# Swaps in a minibinder against a COQ10 START domain protein

The target was a coenzyme Q-binding protein COQ10 START domain-containing protein from unclassified Gammaproteobacteria.

Target sequence: MKRNFSIQRFITRRRDVIYSKIANFENYVNFVPGCSSAQLIEKNDDFEIGKLEFNFLIRNYSIKSKNVLSENSIEILQIEGPFDHFEGEWTIKKFGSESSEVNFHAEFELPFLLDNLLPDKAIETFFDKAIKGFIDELVNKKED

Starting minibinder, 91 residues: MITFILRVKDENGKLLKEITIEAKDLIESLIDLYNEYGDKKITLIIEGFGKMNDEQFEELWEFVVEASQSITKSGGREVDEEDIKLIFYNN

Predicted structure:
Amino acid sequence: MKRNFSIQRFITRRRDVIYSKIANFENYVNFVPGCSSAQLIEKNDDFEIGKLEFNFLIRNYSIKSKNVLSENSIEILQIEGPFDHFEGEWTIKKFGSESSEVNFHAEFELPFLLDNLLPDKAIETFFDKAIKGFIDELVNKKED
Amino acid sequence: MITFILRVKDENGKLLKEITIEAKDLIESLIDLYNEYGDKKITLIIEGFGKMNDEQFEELWEFVVEASQSITKSGGREVDEEDIKLIFYNN
């Protein structure tokens, strides 16, 4: 079954600061729920490849993704992982001199097991926790 | 839609509990059952109803065993595959 998730946040941080934090794949271990490892495998100006390991719904998962880097967006494409299909996109736009509009949208298909055993709102809760943790880190930490 | 009947039996085969759930409640139900009977050696019998092919049945079996072992291990107990039964009825 095809699923999607969308979330929008306005953050009192510059676009370039937010973008650099989202593009820092190794930082995902700090805010992705249940994440034990975030490894950067390859990075250049056009894309990065990384691997996450995390616990979700009592089982351990590993996701390898290719993140395509553009001026105002980062696309996330699953190379290897639990989804039958996954495409995600961050969009980061300047809203004011010290504020930005951040959007995340994902379209995905779950394998049989996850699609049938997923508790109500489990995916929404997972993404909400990850985004909130990320935003809290941006707002509450010193900028470089 | 997939549904399950979960039965808990003691060492002597006595039925201790029987519940009917939707598949989305399976994980929470396993946690609750193993916690409720954490002081006993039990057999968990799961009957599934719905549509499932052989590959999907194997995935479900592996998940149920893995989840049961994970739940009980954190409580200082160990569950073997022989303590779990899974039967699926295609309709």
């Amino acid at each position: 079954m095809k699923r999607n998730f969308s979330i929008q946040r306005f953050i009192t941080r510059r676009r370039d600061v937010i973008y650099s934090k989202i593009a820092n794949f190794e930082n995902y271990v700090n805010f992705v729920p249940g994440c034990s490892s975030a490894q950067l495998i390859e990075k250049n100006d056009d894309f990065e490849i990384g691997k996450l390991e995390f616990n979700f719904l009592i089982r351990n998962y590993s996701i390898k993704s290719k993140n395509v880097l553009s001026e105002n967006s980062i696309e996330i494409l699953q190379i290897e992982g639990p989804f039958d299909h996954f495409e995600g996109e961050w969009t980061i736009k300047k809203f004011g001199s010290e504020s930005s509009e951040v959007n995340f949208h994902a379209e995905f298909e779950l394998p049989f097991l996850l699609d049938n055993l997923l508790p109500d709102k489990a995916i929404e809760t997972f993404f909400d926790k990850a985004i909130k943790g990320f935003i809290d880190e941006l707002v509450n930490k010193k900028e470089d | 839609m997939i549904t399950f009947i979960l039965r808990v039996k003691d060492e002597n085969g006595k039925l201790l509990k029987e519940i009917t759930i939707e598949a989305k409640d399976l994980i929470e139900s396993l946690i609750d059952l193993y916690n409720e009977y954490g002081d006993k050696k039990i057999t968990l019998i799961i009957e599934g109803f719905g549509k499932m092919n052989d590959e999907q049945f194997e995935e479900l079996w592996e998940f149920v065993v893995e989840a049961s072992q994970s739940i009980t291990k954190s409580g200082g107990r160990e569950v073997d595959e022989e303590d779990i039964k899974l039967i699926f009825y295609n309709n």

The site joined two stretches of the target. One held the loop residues Leu57 and Ile58 and the strand residue Arg59. The other ran from the helical Phe112, Leu113, Asn116 and Leu117 into a loop of Leu118, Pro119 and Asp120.

At the start, the binder's Ile2, Met52 and Gln56 lay against target Phe112. From binder helix 1, Lys24 met Asn116 and Asp120, Leu26 met Leu117, and Ile27 met Leu57. From helix 2, Leu60 touched Leu113, Phe63 spanned Arg59, Leu113 and Leu117, Glu66 paired with Arg59, and Ala67 and Ile71 rested on Ile58.

All structures and effects on binding were computed, with none measured experimentally. Each step was built on and compared with the best design so far, called the template.

## Step 1: Ile2 to Thr

With Ile2 swapped to Thr, the binder was predicted to grip the target more loosely than the template did. In a loop at the binder's N terminus, isoleucine had rested on target Phe112, whereas the smaller, more polar threonine found no lasting partner. The backbone hydrogen bond from binder Lys24 to target Asn116 also disappeared.

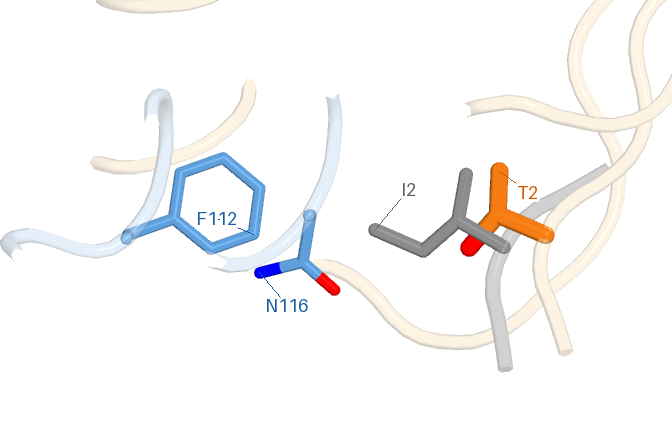
Ile2 to Thr near target Phe112 and Asn116, with the old side chain in gray, the new one in orange and target residues in blue. These views use one predicted model apiece and draw its polar contacts as dashes; only those that persist from model to model count as bonds in the text.

## Step 2: Ile2 to Thr, Phe4 to Met, Glu59 to Asp

These three swaps versus the template: the predicted advantage went to the template. Thr2 again lost target Phe112, and strand position 4 only grazed Leu117 before and after. On helix 2, Asp59 gained a salt bridge to target Arg59 and firmer contact with Leu113, apparently too little to offset the threonine, which had been costly alone.

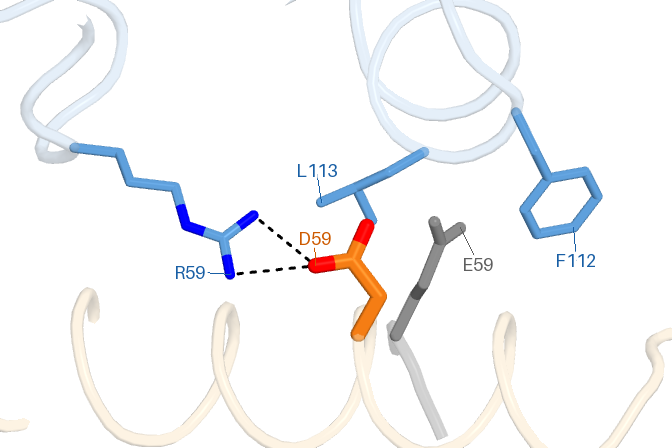
Binder Glu59 to Asp, with target Arg59, Phe112 and Leu113.

## Step 3: Gln56 to Thr

The Gln56 to Thr variant bound more weakly than the template in the model. This helix 2 position kept target Phe112 and added Leu113, while binder Ile2 reached Asn116. However, binder Met52 lost Phe112 and Phe63 lost Leu113, suggesting that the branched threonine gained its contact at its neighbours' expense.

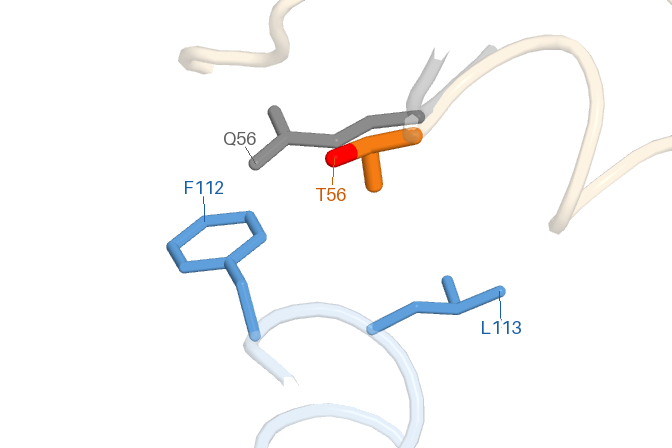
Gln56 to Thr beside target Phe112 and Leu113.

## Step 4: Lys24 to Leu

Lys24 to Leu was expected to weaken binding. Lysine had formed a backbone hydrogen bond with target Asn116 and lain against Asp120 in a salt bridge. Leucine, which has no charge to offer an aspartate, lost all of these and merely brushed Asn116, Leu117 and Pro119.

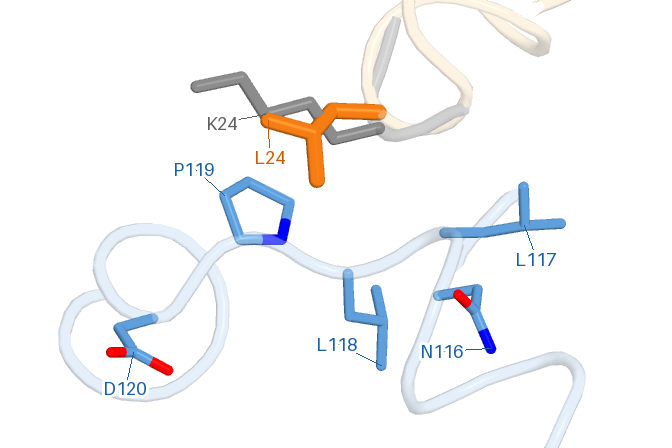
Lys24 to Leu, with target residues Asn116 through Asp120.

## Step 5: Lys24 to Ile, Glu62 to Arg, Glu66 to Phe

Once these swaps were made, the predicted grip was far looser than the template's. The binder could not be placed reliably, so its new contacts were unknown. The swaps removed the salt bridge partners of target Asp120 and Arg59 and put a positive charge where Glu62 had skimmed Arg59. Any of these changes could have contributed.

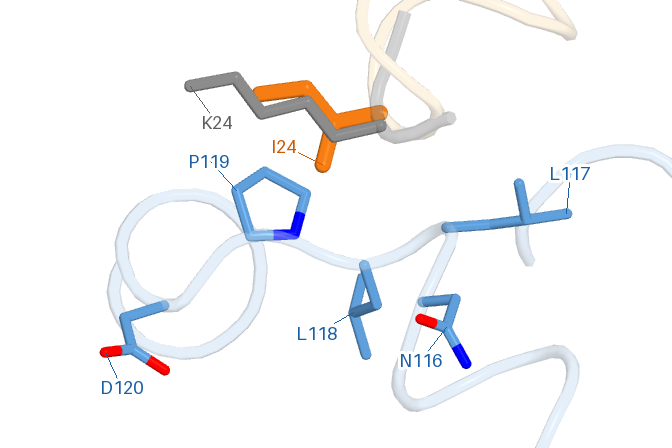
Lys24 to Ile, with target residues Asn116 through Asp120.

## Step 6: Leu26 to Arg

Leu26 to Arg versus the template: a large predicted advantage for the template. The helix 1 leucine had sat against target Leu117, and the variant had no trustworthy bound arrangement. A long, charged side chain was probably a poor match for that nonpolar spot.

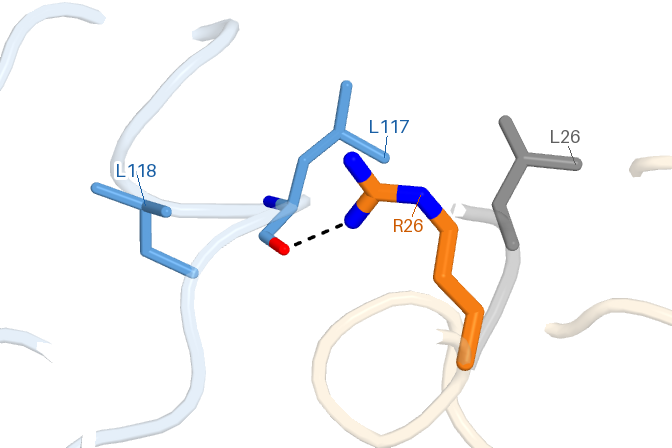
Leu26 to Arg, with target Leu117 and Leu118.

## Step 7: Ala67 to Leu

The Ala67 to Leu variant was computed to bind more tightly than the template. Both side chains contacted target Ile58 from helix 2, but leucine offers more hydrocarbon surface and plausibly covered it better. Binder Ser70 also came against Ile58, while Lys24 drew away from target Asp120.

This variant became the template. In it, binder Glu59 lay against target Leu113, Phe63 also reached Ile58, and Leu60 made only glancing contacts.

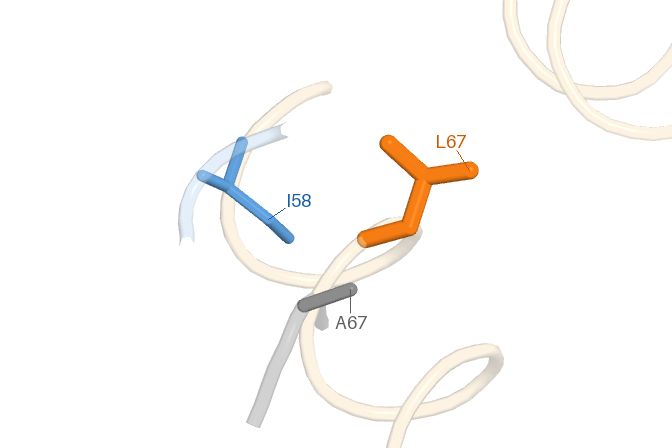
Ala67 to Leu beside target Ile58.

## Step 8: Gln56 to Glu, Glu66 to Ser, Glu81 to Asp

Together, these swaps were expected to weaken binding. Position 56 stayed on target Phe112, and loop position 81 had no stable contact in either form. Ser66 gave up the salt bridge to target Arg59 and only grazed Ile58, which binder Ser70 no longer reached. The lost charge pair was a likely cause, though it was not tested alone.

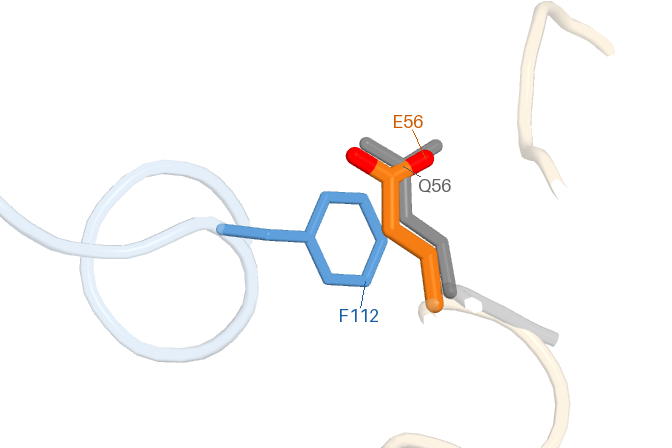
Gln56 to Glu beside target Phe112.

## Step 9: Ile27 to Pro

With Ile27 swapped to Pro, the modelled grip was looser than the template's. The position traded target Leu57 for Leu117, and binder Ser70 came off Ile58. Proline also lacks the amide hydrogen used in helical bonding, so a disturbance of helix 1 may have added to the cost.

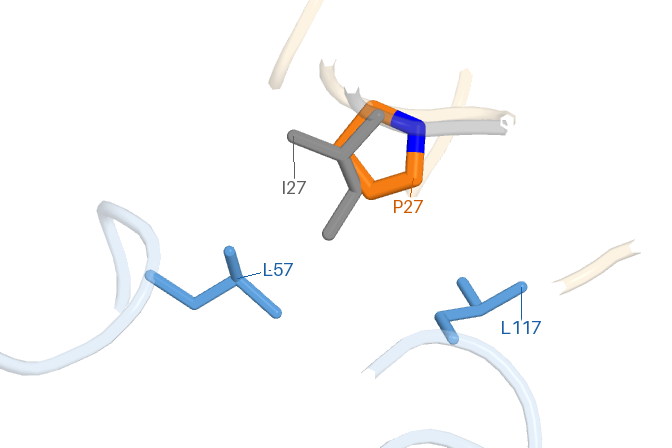
Ile27 to Pro, with target Leu57 and Leu117.

## Step 10: Ala23 to Trp, Glu59 to Met, Glu62 to Asp

This trio versus the template: predicted binding favored the template by a wide margin. Binder Ala23 had lightly touched target Asn116 and Leu117, Glu59 had rested on Leu113, and Glu62 had skimmed Arg59. Tryptophan may have been too bulky for alanine's space, but without a dependable model of the complex, the contacts could not settle it.

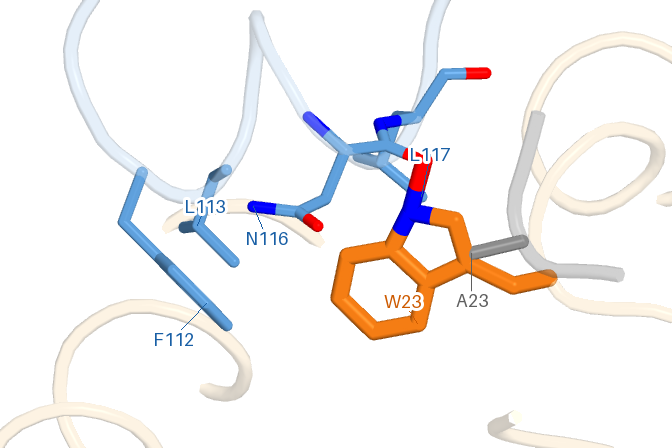
Ala23 to Trp, with target Phe112, Leu113, Asn116 and Leu117.

## Step 11: Leu26 to Gln

The Leu26 to Gln variant was predicted to bind far more weakly than the template. Glutamine still lay against target Leu117, so the contacts alone did not explain the drop. One reading was that its polar amide gave up water there without finding a hydrogen bond partner.

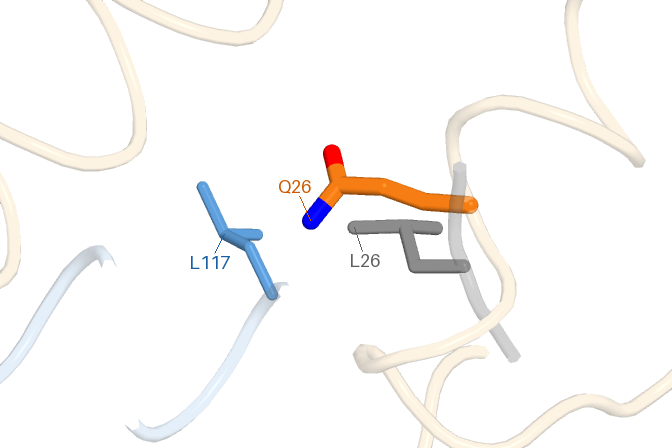
Leu26 to Gln beside target Leu117.

## Step 12: Leu26 to Asp

Leu26 to Asp was expected to weaken binding greatly. Leucine had contacted target Leu117, whereas the aspartate variant could not be positioned with confidence. Positive, neutral polar and negative replacements had now all fared badly, pointing to a need for nonpolar character here.

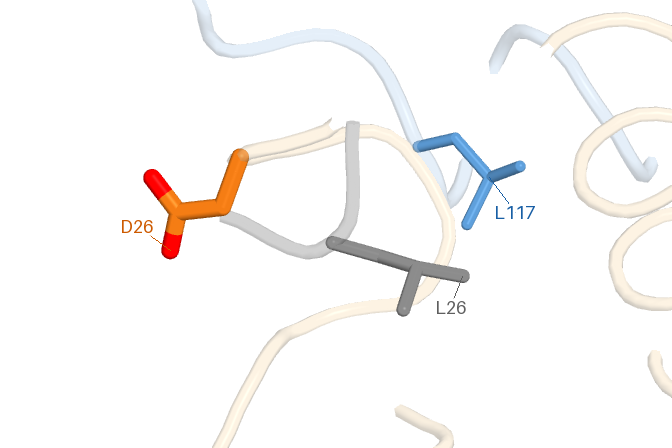
Leu26 to Asp near target Leu117, with the variant overlaid on the template's pose.

## Step 13: Lys24 to His

Once Lys24 became His, the binder was predicted to grip about as tightly as the template, which was retained. Histidine kept the backbone hydrogen bond to target Asn116 and leaned on Pro119, while binder Glu66 picked up Ile58. Set beside step 4, this suggested that keeping the backbone bond mattered more than having lysine itself.

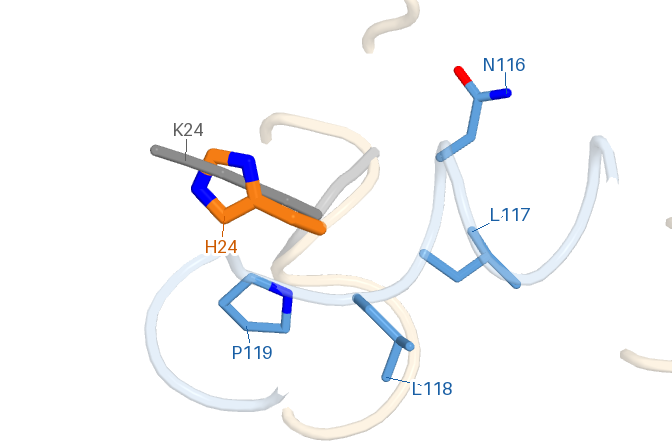
Lys24 to His, with target residues Asn116 through Pro119.

## Step 14: Leu60 to Arg

Leu60 to Arg versus the template: the computed advantage lay heavily with the template. Leucine had only brushed target Leu113 and Leu117, yet arginine left the binder without a credible docking position. Even a lightly touching residue can face a nonpolar patch, where a charge was probably hard to accommodate.

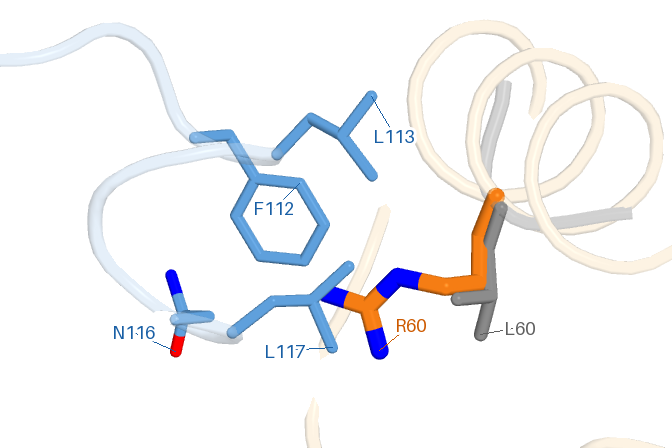
Leu60 to Arg, with target Phe112, Leu113, Asn116 and Leu117.

## Step 15: Lys24 to Leu, Ile27 to Gln, Glu59 to Gln

This triple variant bound far more weakly than the template in the model. Leu24 reached target Pro119 but lost the backbone bond to Asn116, and Gln27 kept only faint contact with Leu57. Binder Gln59 stayed on Leu113, while Ser70 left Ile58. The two losses on helix 1 may have compounded each other, although their shares could not be separated.

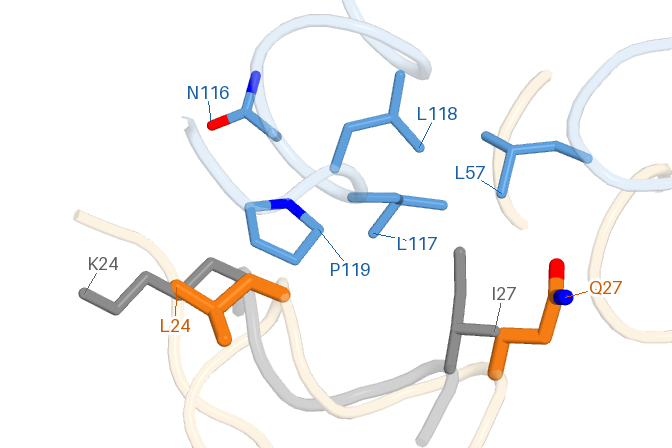
Lys24 to Leu and Ile27 to Gln, with target Leu57 and Asn116 through Pro119.

## Step 16: Leu26 to His, Glu59 to Gln, Phe63 to Tyr

These swaps were expected to weaken binding sharply. His26 remained on target Leu117 and Gln59 on Leu113, while Tyr63 held Ile58, Arg59 and Leu117 but lost Leu113. Elsewhere, binder Ile2 gained Asn116 and Phe4 gained Leu117, but Lys24 lost its backbone bond and Ser70 lost Ile58. Given the earlier polar swaps at position 26, histidine was the main suspect.

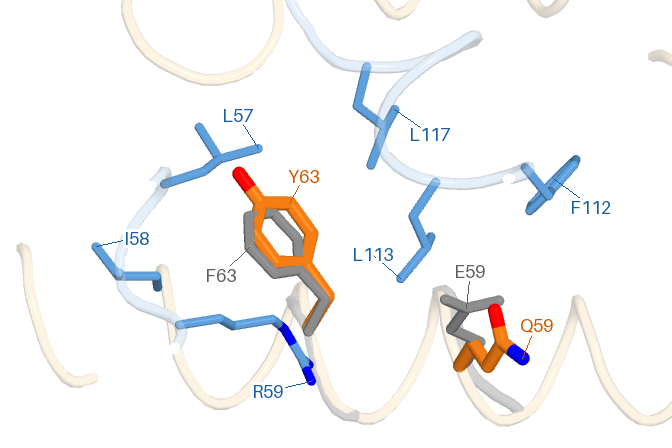
Phe63 to Tyr and Glu59 to Gln, with target residues including Ile58, Arg59, Leu113 and Leu117.

## Step 17: Glu59 to Arg, Leu60 to Ile, Phe63 to Arg

With these swaps in place, the predicted grip was much looser than the template's, and no reliable complex emerged. The binder had lost the ring that spanned target Ile58, Arg59, Leu113 and Leu117. It also presented two new positive charges to a largely nonpolar surface with an arginine of its own, probably an unfavorable combination.

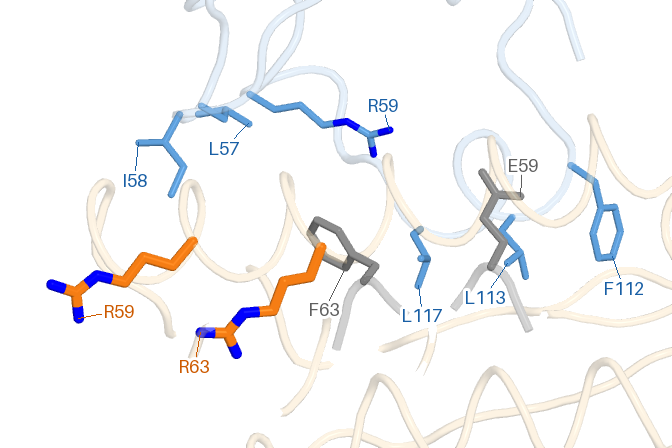
Binder Phe63 to Arg and Glu59 to Arg, with target residues including Ile58, Arg59, Leu113 and Leu117.

## Step 18: Phe63 to Trp

Phe63 to Trp versus the template: the template had the advantage in predicted binding. Tryptophan kept target Arg59, Leu113 and Leu117 but lost Ile58. The larger ring system seemed to fit less well between the two stretches of the site.

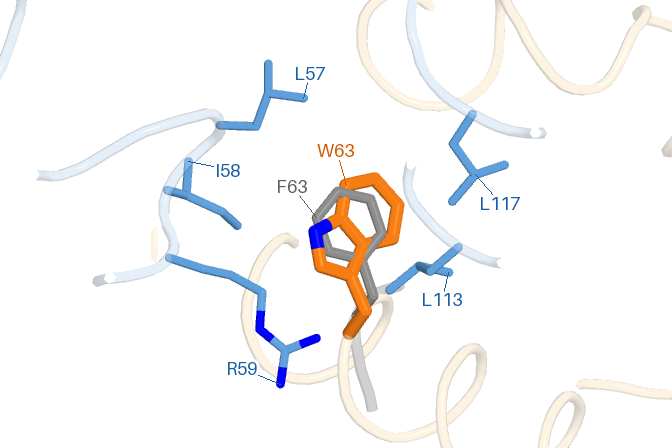
Phe63 to Trp, with target Leu57, Ile58, Arg59, Leu113 and Leu117.

## Step 19: Leu60 to Met, Phe63 to Tyr, Glu66 to Asp

The variant with these three helix 2 swaps was predicted to bind more tightly than the template. Where leucine had made glancing contacts, the flexible Met60 settled against target Phe112, Leu113 and Leu117. Tyr63 kept all four of phenylalanine's partners and added a hydrogen bond to the backbone of target Leu57. The shorter Asp66 preserved the salt bridge to target Arg59 and also lay against that residue.

Binder Lys24 regained Asp120, while Ser70 lost Ile58. All three swaps were carried forward, and none could be credited alone.

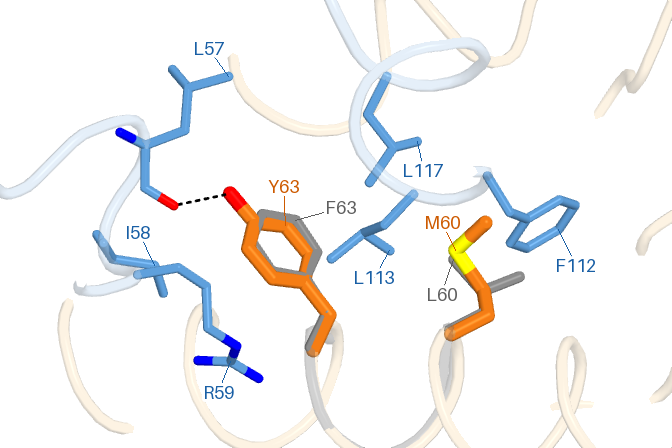
Phe63 to Tyr and Leu60 to Met, with target Leu57, Ile58, Arg59, Phe112, Leu113 and Leu117.

## The resulting design

The best design came from step 19 and combined Leu60 to Met, Phe63 to Tyr and Glu66 to Asp with the earlier Ala67 to Leu. Its predicted binding was far better than that of the starting design, and its interface was modelled with confidence.

Final sequence: MITFILRVKDENGKLLKEITIEAKDLIESLIDLYNEYGDKKITLIIEGFGKMNDEQFEEMWEYVVDLSQSITKSGGREVDEEDIKLIFYNN

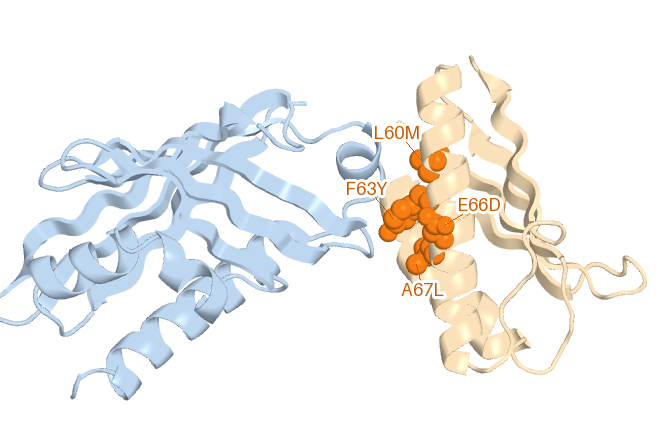
The whole final complex, with the target in pale blue, the binder in pale orange and side chains that differ from the start as orange spheres.

## What this target wants from a binder

The predictions favored nonpolar cover for both stretches of the site. On binder helix 2, that meant leucine at position 67 against target Ile58 and, as a set, methionine at 60 across Phe112, Leu113 and Leu117, tyrosine at 63 bridging the stretches and bonding to the Leu57 backbone, and aspartate at 66 paired with Arg59.

On helix 1, they favored leucine at 26 against target Leu117, isoleucine at 27 against Leu57, and a residue at 24 that preserved the backbone bond to Asn116, as lysine and histidine could. Around target Phe112, they favored keeping binder Ile2 and Gln56.

The clearest things to avoid were polar or charged residues at binder position 26 and arginine at 60. Threonine at 2 or 56, leucine at 24, proline at 27 and tryptophan at 63 also weakened predicted binding, as did both combinations that removed the acid at 66.